# Reading a minibinder's interface through side-chain swaps

Our target was a C_GCAxxG_C_C family protein from Porcincola intestinalis, or possibly one domain of it: MSKYLERSKALRNDPNVHYNCAQAVLMAFCEEKGLSSQMAADLTANFGSGMRIGGVCGAMSGGLLVLGLYGISDTGTVMSYWKQFQQSHDGMTQCRDLLRVNAEKGAPKKQHCDNMVYEAVRLTENLLRDAGKIA

We began with this helical minibinder of 82 residues: SEEERRESERNLHKYRIALVEIMEALMDNGIPVNNEIDRTLYQEEEKVLQAAKKGLTKAELKAAIERLIRLIREAVKRQMAQ

Computed backbone of the complex, before any changes:
Amino acid sequence: MSKYLERSKALRNDPNVHYNCAQAVLMAFCEEKGLSSQMAADLTANFGSGMRIGGVCGAMSGGLLVLGLYGISDTGTVMSYWKQFQQSHDGMTQCRDLLRVNAEKGAPKKQHCDNMVYEAVRLTENLLRDAGKIA
Amino acid sequence: SEEERRESERNLHKYRIALVEIMEALMDNGIPVNNEIDRTLYQEEEKVLQAAKKGLTKAELKAAIERLIRLIREAVKRQMAQ
């Protein structure tokens, strides 16, 4: 298990603080690039629950923030990022839609959201490694 | 019993749908979801999951939904007061 995945799991299982999906993704990487955990949490506070209104999944948004933090903004990498998520989720990117489908499948909300965080961390980590940004 | 376990699973599923419907109602009415509301949703779902392992009845399902609505309404009031 990578250190980034371990960090995201610790954040999502914190007994005292509920970190939203975007927070858990960005905060798993942030200090490595000199962004404090407090600032990372503040920057992503309004990105939970699809920007608080059921929009784009917070885990997906968080991964984009991590890519940007490591200096990755080229169109090809961003297209690959979205393609992989869309392939895994029947083309859905909106928190509202993902949550509805998950509930209809009989799975708990917390499990879904945690799995989205962990998926975003793994995908982002792979893209960072492929770009030579991490070991 | 097996029948009680299957009823409990059906009731748990109904709770999960009700939970999503509450979220959709907030979104449809322009009420942003903050971390307190989100935490409330999954903490209450965890309680119902634990209850379902012991056999979740229709009466317990109804009470759990009513409790969730009350807690979310209170959390929304707190959000709006800020």

Let me walk you around the site. The binder's first helix lay along a target helix bearing R96, L99, R100, A103 and E104. The loop after it crossed the target's S49 and R52, while the second helix faced the target's H18 and its stretch from P108 to K110. The third helix reached back to the target's R52.

Keep in mind that every structure and binding outcome here was computed, and none was measured. In each round, a script made one or more swaps in the best design so far, which I'll call the baseline.

## Round 1: Q79R

We started in the binder's third helix with Q79R. The original glutamine made a hydrogen bond to the target's R52.

The Q79R form of the binder was predicted to grip the target far less tightly. The new arginine sat close to the target's R52, putting positive charge beside positive charge, and that repulsion was the likely cause. The starting design remained the baseline.

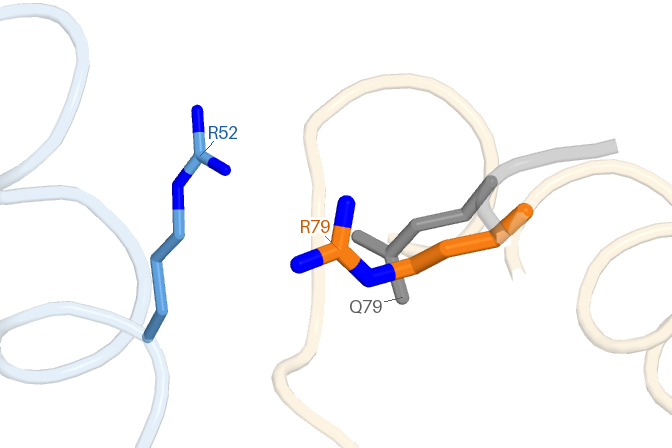
Binder swap Q79R beside the target's R52, with the old side chain in gray, the new one in orange and the target in blue. Only one of the repeated predictions is pictured each time, with dashes for its possible hydrogen bonds; some don't hold up in repeat predictions, and the text doesn't count them.

## Round 2: D38G/Y42A

D38G/Y42A changed neighboring turns of the binder's second helix. D38 had rested against the target's H18, hydrogen-bonded to it, and formed a salt bridge with the target's K109. Y42 had lain against the target's H18 and K110.

The double mutation severely compromised predicted affinity. No reliable bound arrangement emerged, so there were no new contacts to inspect. Trimming both side chains presumably removed too much support, and glycine can also destabilize a helix, but this round could not divide the blame. Neither swap was kept.

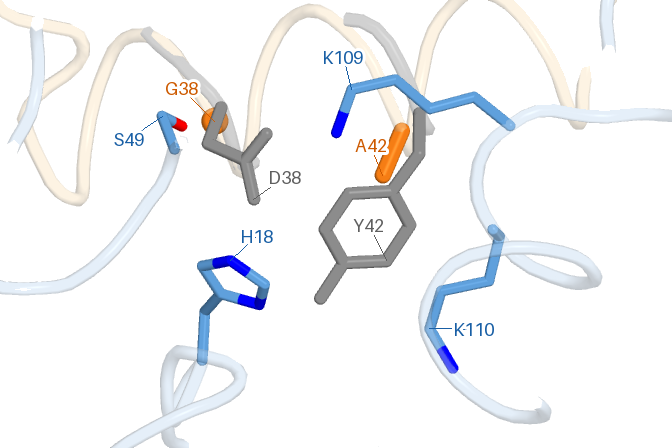
D38G/Y42A laid onto the earlier design's pose, with the target's H18, S49, K109 and K110.

## Round 3: E24P

Next came E24P, in the binder's first helix. The glutamate had leaned on the target's R96 and made a salt bridge with its R100.

With E24P included, the binder was expected to underperform the baseline. Proline only grazed those arginines. The binder's E21 picked up a salt bridge to the target's R100, and its M23 found new contacts, but its R16 and V20 each lost some. Proline has no charge and no backbone NH to donate within a helix, so it probably cost both charge pairing and local geometry. E24 stayed.

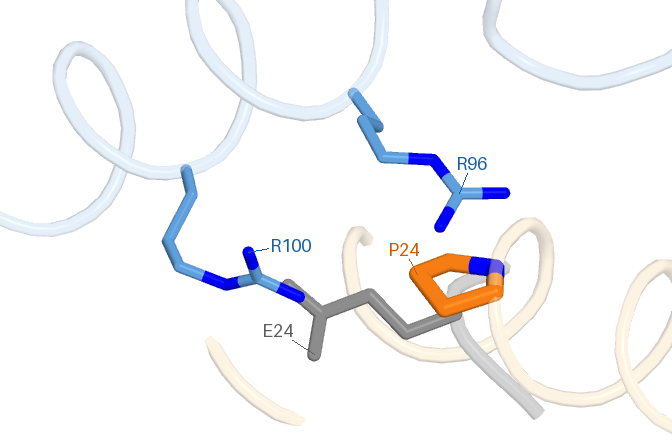
Binder swap E24P facing the target's R96 and R100.

## Round 4: V20E

One turn earlier on that helix, we had V20E. The valine had nestled against the target's R100 and A103.

With V20E, the modelled binder held the target much less firmly. Glutamate touched the target's L99, R100 and A103, but formed no salt bridge. Farther off, binder V33 lost a hydrogen bond and L41 lost its contact. I'd infer that this largely nonpolar patch suited a compact hydrophobic side chain better than a longer, charged one. The baseline was unchanged.

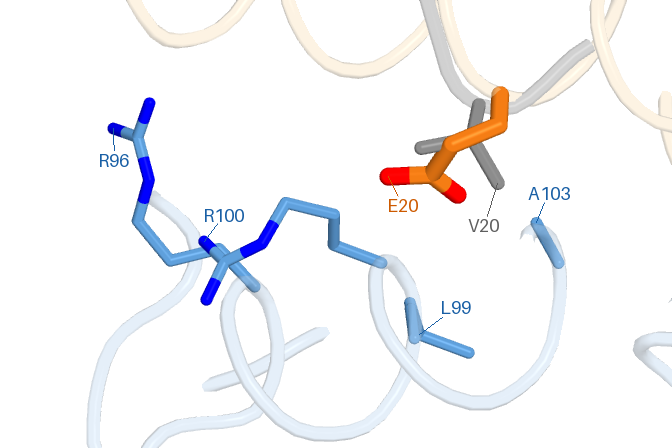
Binder swap V20E among the target's R96, L99, R100 and A103.

## Round 5: Q79M

Q79M took us back to the binder glutamine that hydrogen-bonded to the target's R52.

The predicted effect on the binder's hold was to tighten it. Yet methionine only brushed the target's R52, and no contacts appeared elsewhere, so the contacts did not explain the gain. Perhaps an uncharged residue with a good helix-forming tendency was more useful here than the hydrogen bond. Q79M became part of the baseline.

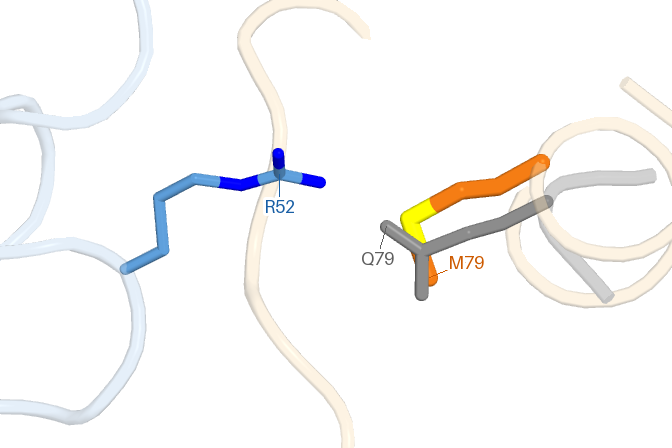
Binder swap Q79M near the target's R52.

## Round 6: R39W

R39W fell in the binder's second helix. In the baseline, this arginine touched the target's H18 and hydrogen-bonded to the backbone of its P15.

Within the binder, this change did not appreciably alter predicted affinity. Tryptophan still met the target's H18, but the hydrogen bond disappeared, along with contacts from binder N35, L41 and Y42. The position seemed to tolerate very different chemistry. The baseline retained R39.

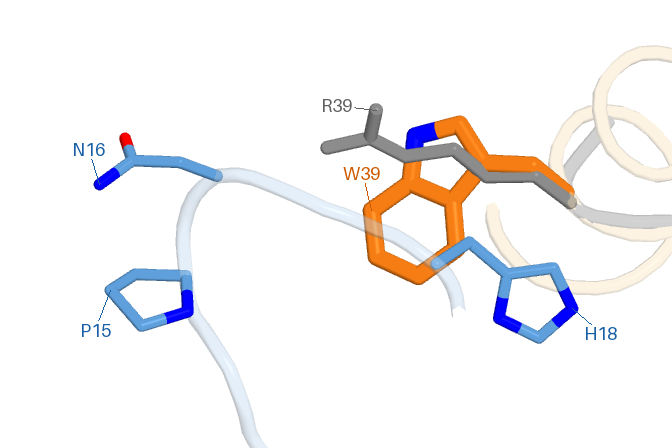
Binder swap R39W beside the target's P15, N16 and H18.

## Round 7: P32E

Now look at the loop between the binder's first and second helices, and at P32E. The proline had rested on the target's R52.

The P32E form was computed to grip the target less tightly. Glutamate kept the contact and even made a salt bridge with the target's R52. However, binder V33 lost a backbone hydrogen bond to that arginine, and binder N35 lost contacts with the target's H18 and Q23. Proline's rigidity may have held the loop in a shape worth more than the new charge pair. P32 remained.

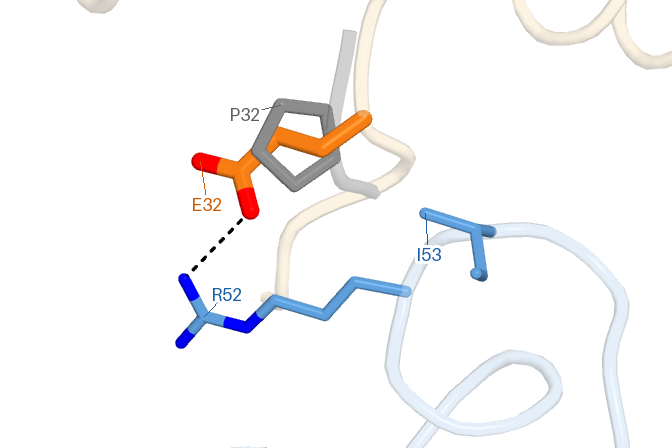
Binder swap P32E with the target's R52 and I53.

## Round 8: H13S/V20W

Both swaps in H13S/V20W lay on the binder's first helix. H13 had touched the target's E104, and V20 its R100 and A103.

Together, they sharply reduced predicted affinity. Serine made no lasting contact with the target. Tryptophan lay against the target's L99, R100 and A103, while binder E24 lost its salt bridge to R100. Crowding by the large ring would fit the idea that position 20 needed something compact, though losing the histidine could also have mattered. Both swaps were dropped.

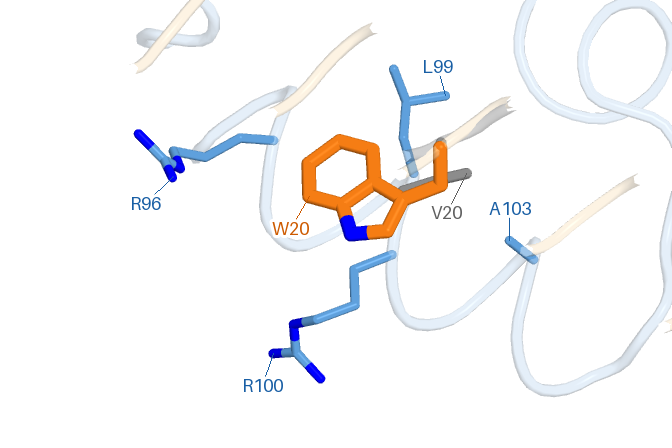
The V20W swap of this pair, against the target's R96, L99, R100 and A103.

## Round 9: D38Q

D38Q changed the binder aspartate that hydrogen-bonded to the target's H18 and paired with its K109.

Carrying D38Q, the binder was expected to fall far short of the baseline. As in round 2, the prediction could not settle on a trustworthy bound position. This time the swap stood alone, so the effect belonged to position 38. Glutamine can hydrogen-bond, but it is longer and neutral, which suggested a need for aspartate's charge, its short reach, or both. D38 stayed.

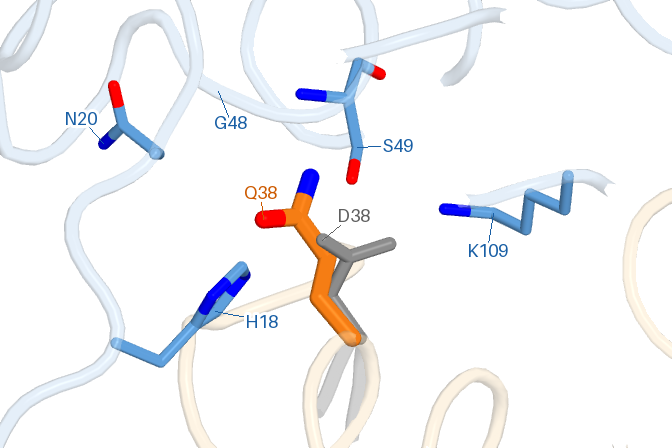
D38Q superimposed on the earlier design's pose, near the target's H18, N20, S49 and K109.

## Round 10: Y42D

One turn along came Y42D, replacing the binder tyrosine that lay against the target's H18 and K110.

With Y42D, the binder held the target more firmly in the prediction. Aspartate gave up the target's H18, kept its K110, and formed a salt bridge with its K109. Binder E45 also gained contact with K109 and a hydrogen bond to the K110 backbone. An extra negative charge probably suited these target lysines better than an aromatic ring did. Y42D was carried forward alongside Q79M.

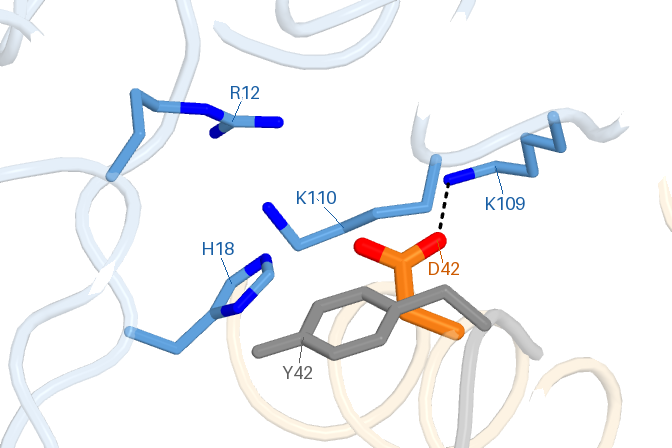
Binder swap Y42D with the target's R12, H18, K109 and K110.

## Round 11: M27W/R39W

M27W/R39W put a tryptophan in each of the binder's first two helices. M27 had sat against the target's I53, G54 and R96. R39 had touched the target's H18 and hydrogen-bonded to its P15 backbone.

The predicted hold on the target became tighter. W27 kept methionine's contacts, reached the target's S49, and hydrogen-bonded to the backbone of its R52. W39 spread along the target loop from P15 to H18.

Tryptophan offers both a broad surface and an NH donor, and position 27 appeared to use both. Since R39W alone had made little difference, M27W was the likelier contributor, although that test used an earlier baseline. Both swaps joined the baseline.

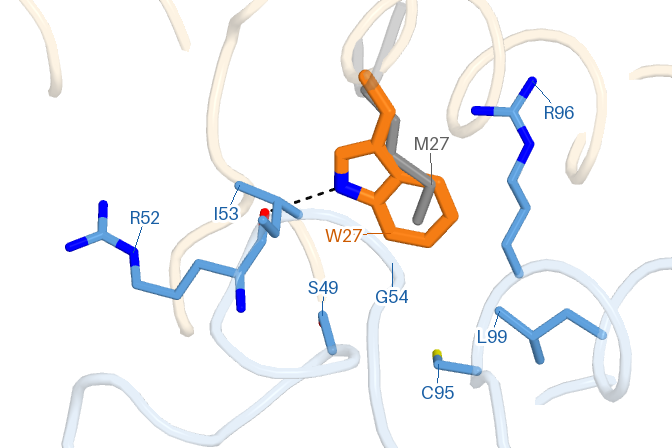
The M27W swap of this pair, surrounded by the target's S49, R52, I53, G54, R96 and L99.

## Round 12: M23Q/L49F

In M23Q/L49F, the binder's first helix lost a methionine that touched the target's L99 and K109. Its second helix lost a leucine that touched the target's P108.

These changes left predicted affinity about where it was. The new glutamine only skimmed the target's S49, L99 and K109, and the phenylalanine found no stable partner. Binder R16, L19 and E45 also lost contacts. Those interactions may have been secondary, though the pair could have concealed opposing effects. Neither swap was adopted.

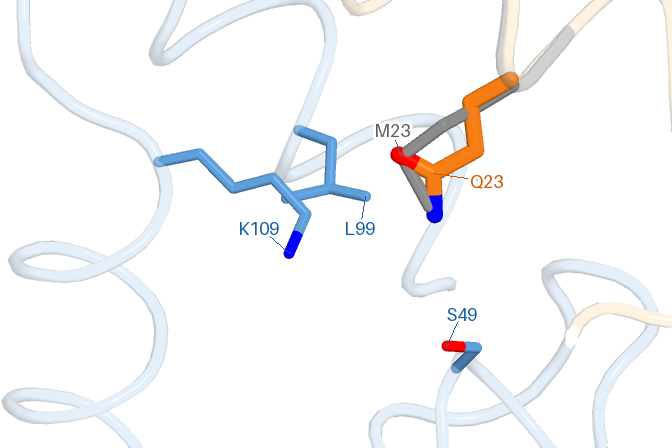
The binder's M23Q swap near the target's S49, L99 and K109.

## Round 13: V33L

V33L returned us to the binder's loop. The valine touched the target's S49, and its backbone hydrogen-bonded to the target's R52.

The V33L form was predicted to grip about as tightly as the baseline. Leucine preserved all those interactions. Because the hydrogen bonds came from the main chain, a modest change in the hydrophobic side chain probably left them undisturbed. V33 was retained.

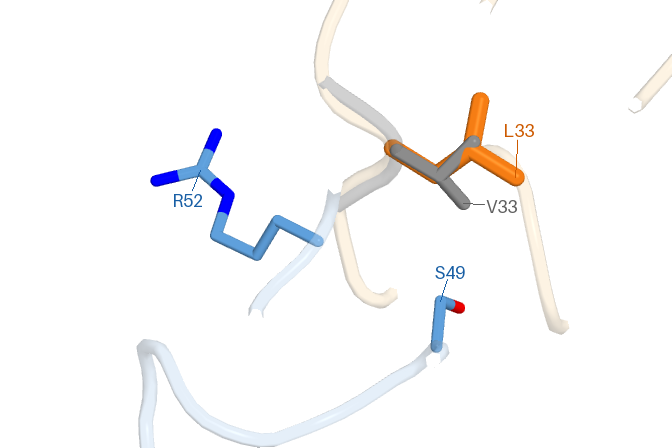
Binder swap V33L beside the target's S49 and R52.

## Round 14: W39Q

W39Q replaced the binder tryptophan lying along the target's P15, N16, V17 and H18.

The mutation essentially spared predicted affinity. Glutamine touched only the target's H18, and binder N35 lost hydrogen bonds to the target's N20 and Q23. The tryptophan's wider footprint apparently added little, which strengthened the case for M27W in round 11. The baseline kept W39.

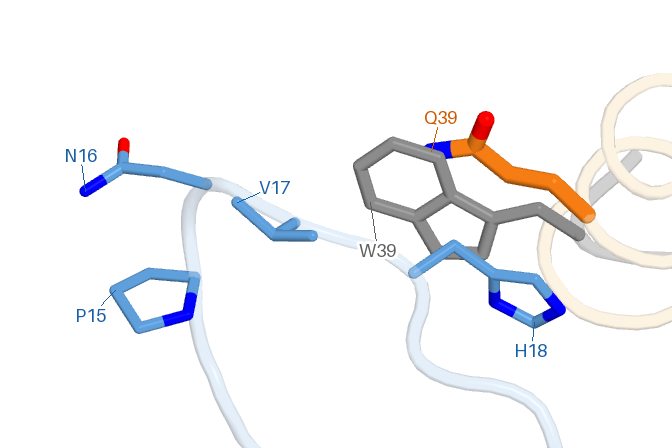
Binder swap W39Q along the target's P15, N16, V17 and H18.

## Round 15: R73F

R73F sat in the binder's third helix, where the arginine had no persistent contact with the target.

With R73F included, the binder was expected to track the baseline closely. Phenylalanine did not engage the target either, so the position was probably too remote to matter much. R73 stayed.

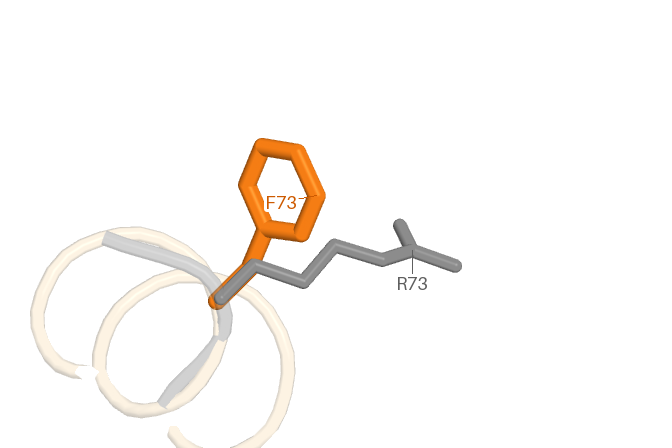
Binder swap R73F, with no target residue near enough to be drawn.

## Round 16: W39A

W39A exchanged the binder tryptophan covering the target's P15 to H18 for a lone methyl group.

With W39A, the modelled binder held the target about as firmly. Alanine still touched the target's H18. Arginine, tryptophan, glutamine and alanine had now all behaved similarly here, suggesting that this side chain contributed little. The baseline stood.

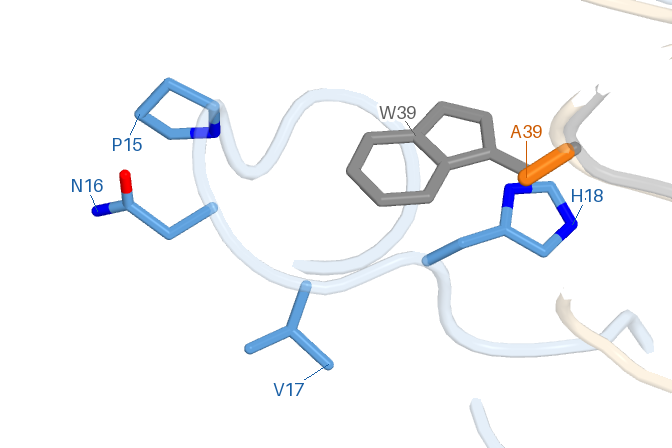
Binder swap W39A with the target's P15, N16, V17 and H18.

## The resulting design

The best design overall came from round 11 and carried M27W/R39W/Y42D/Q79M. It was predicted to bind far better than the starting design, with a confidently modelled interface.

Here is its sequence: SEEERRESERNLHKYRIALVEIMEALWDNGIPVNNEIDWTLDQEEEKVLQAAKKGLTKAELKAAIERLIRLIREAVKRMMAQ

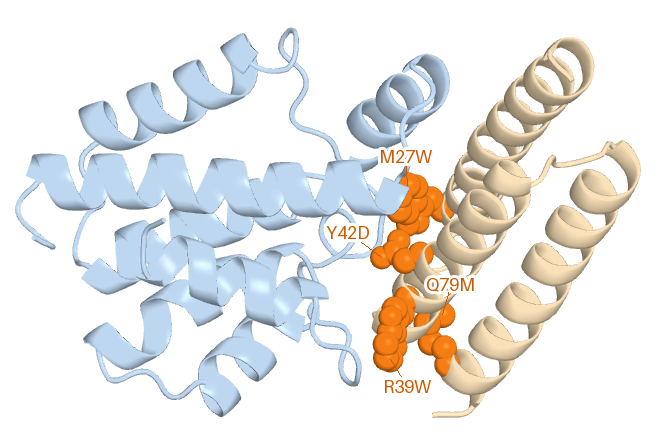
The whole final complex, with the target in pale blue, the binder in pale orange and the side chains that differ from the start as orange spheres.

## What this target wanted

So what should you take home? The predictions favored acidic residues facing the target's basic ones. Binder D38 seemed essential between the target's H18 and K109, D42 added a partner for that lysine, and E24 paired with the target's R100.

They also favored matching size to the surface: a compact valine at binder position 20, against the target's L99, R100 and A103, and probably a broad, hydrogen-bonding tryptophan at 27, beside the target's R52 to G54. In the binder's loop, they preferred proline at 32, with valine or leucine at 33 presenting its backbone to the target's R52. Neutral methionine did best at binder position 79, while 39 and 73 tolerated the swaps tried.

The predictions argued against positive charge at binder position 79, proline at 24, charge or probably bulk at 20, and giving up the aspartate at 38. They also discouraged trading the loop's proline for glutamate, even though that bought a salt bridge.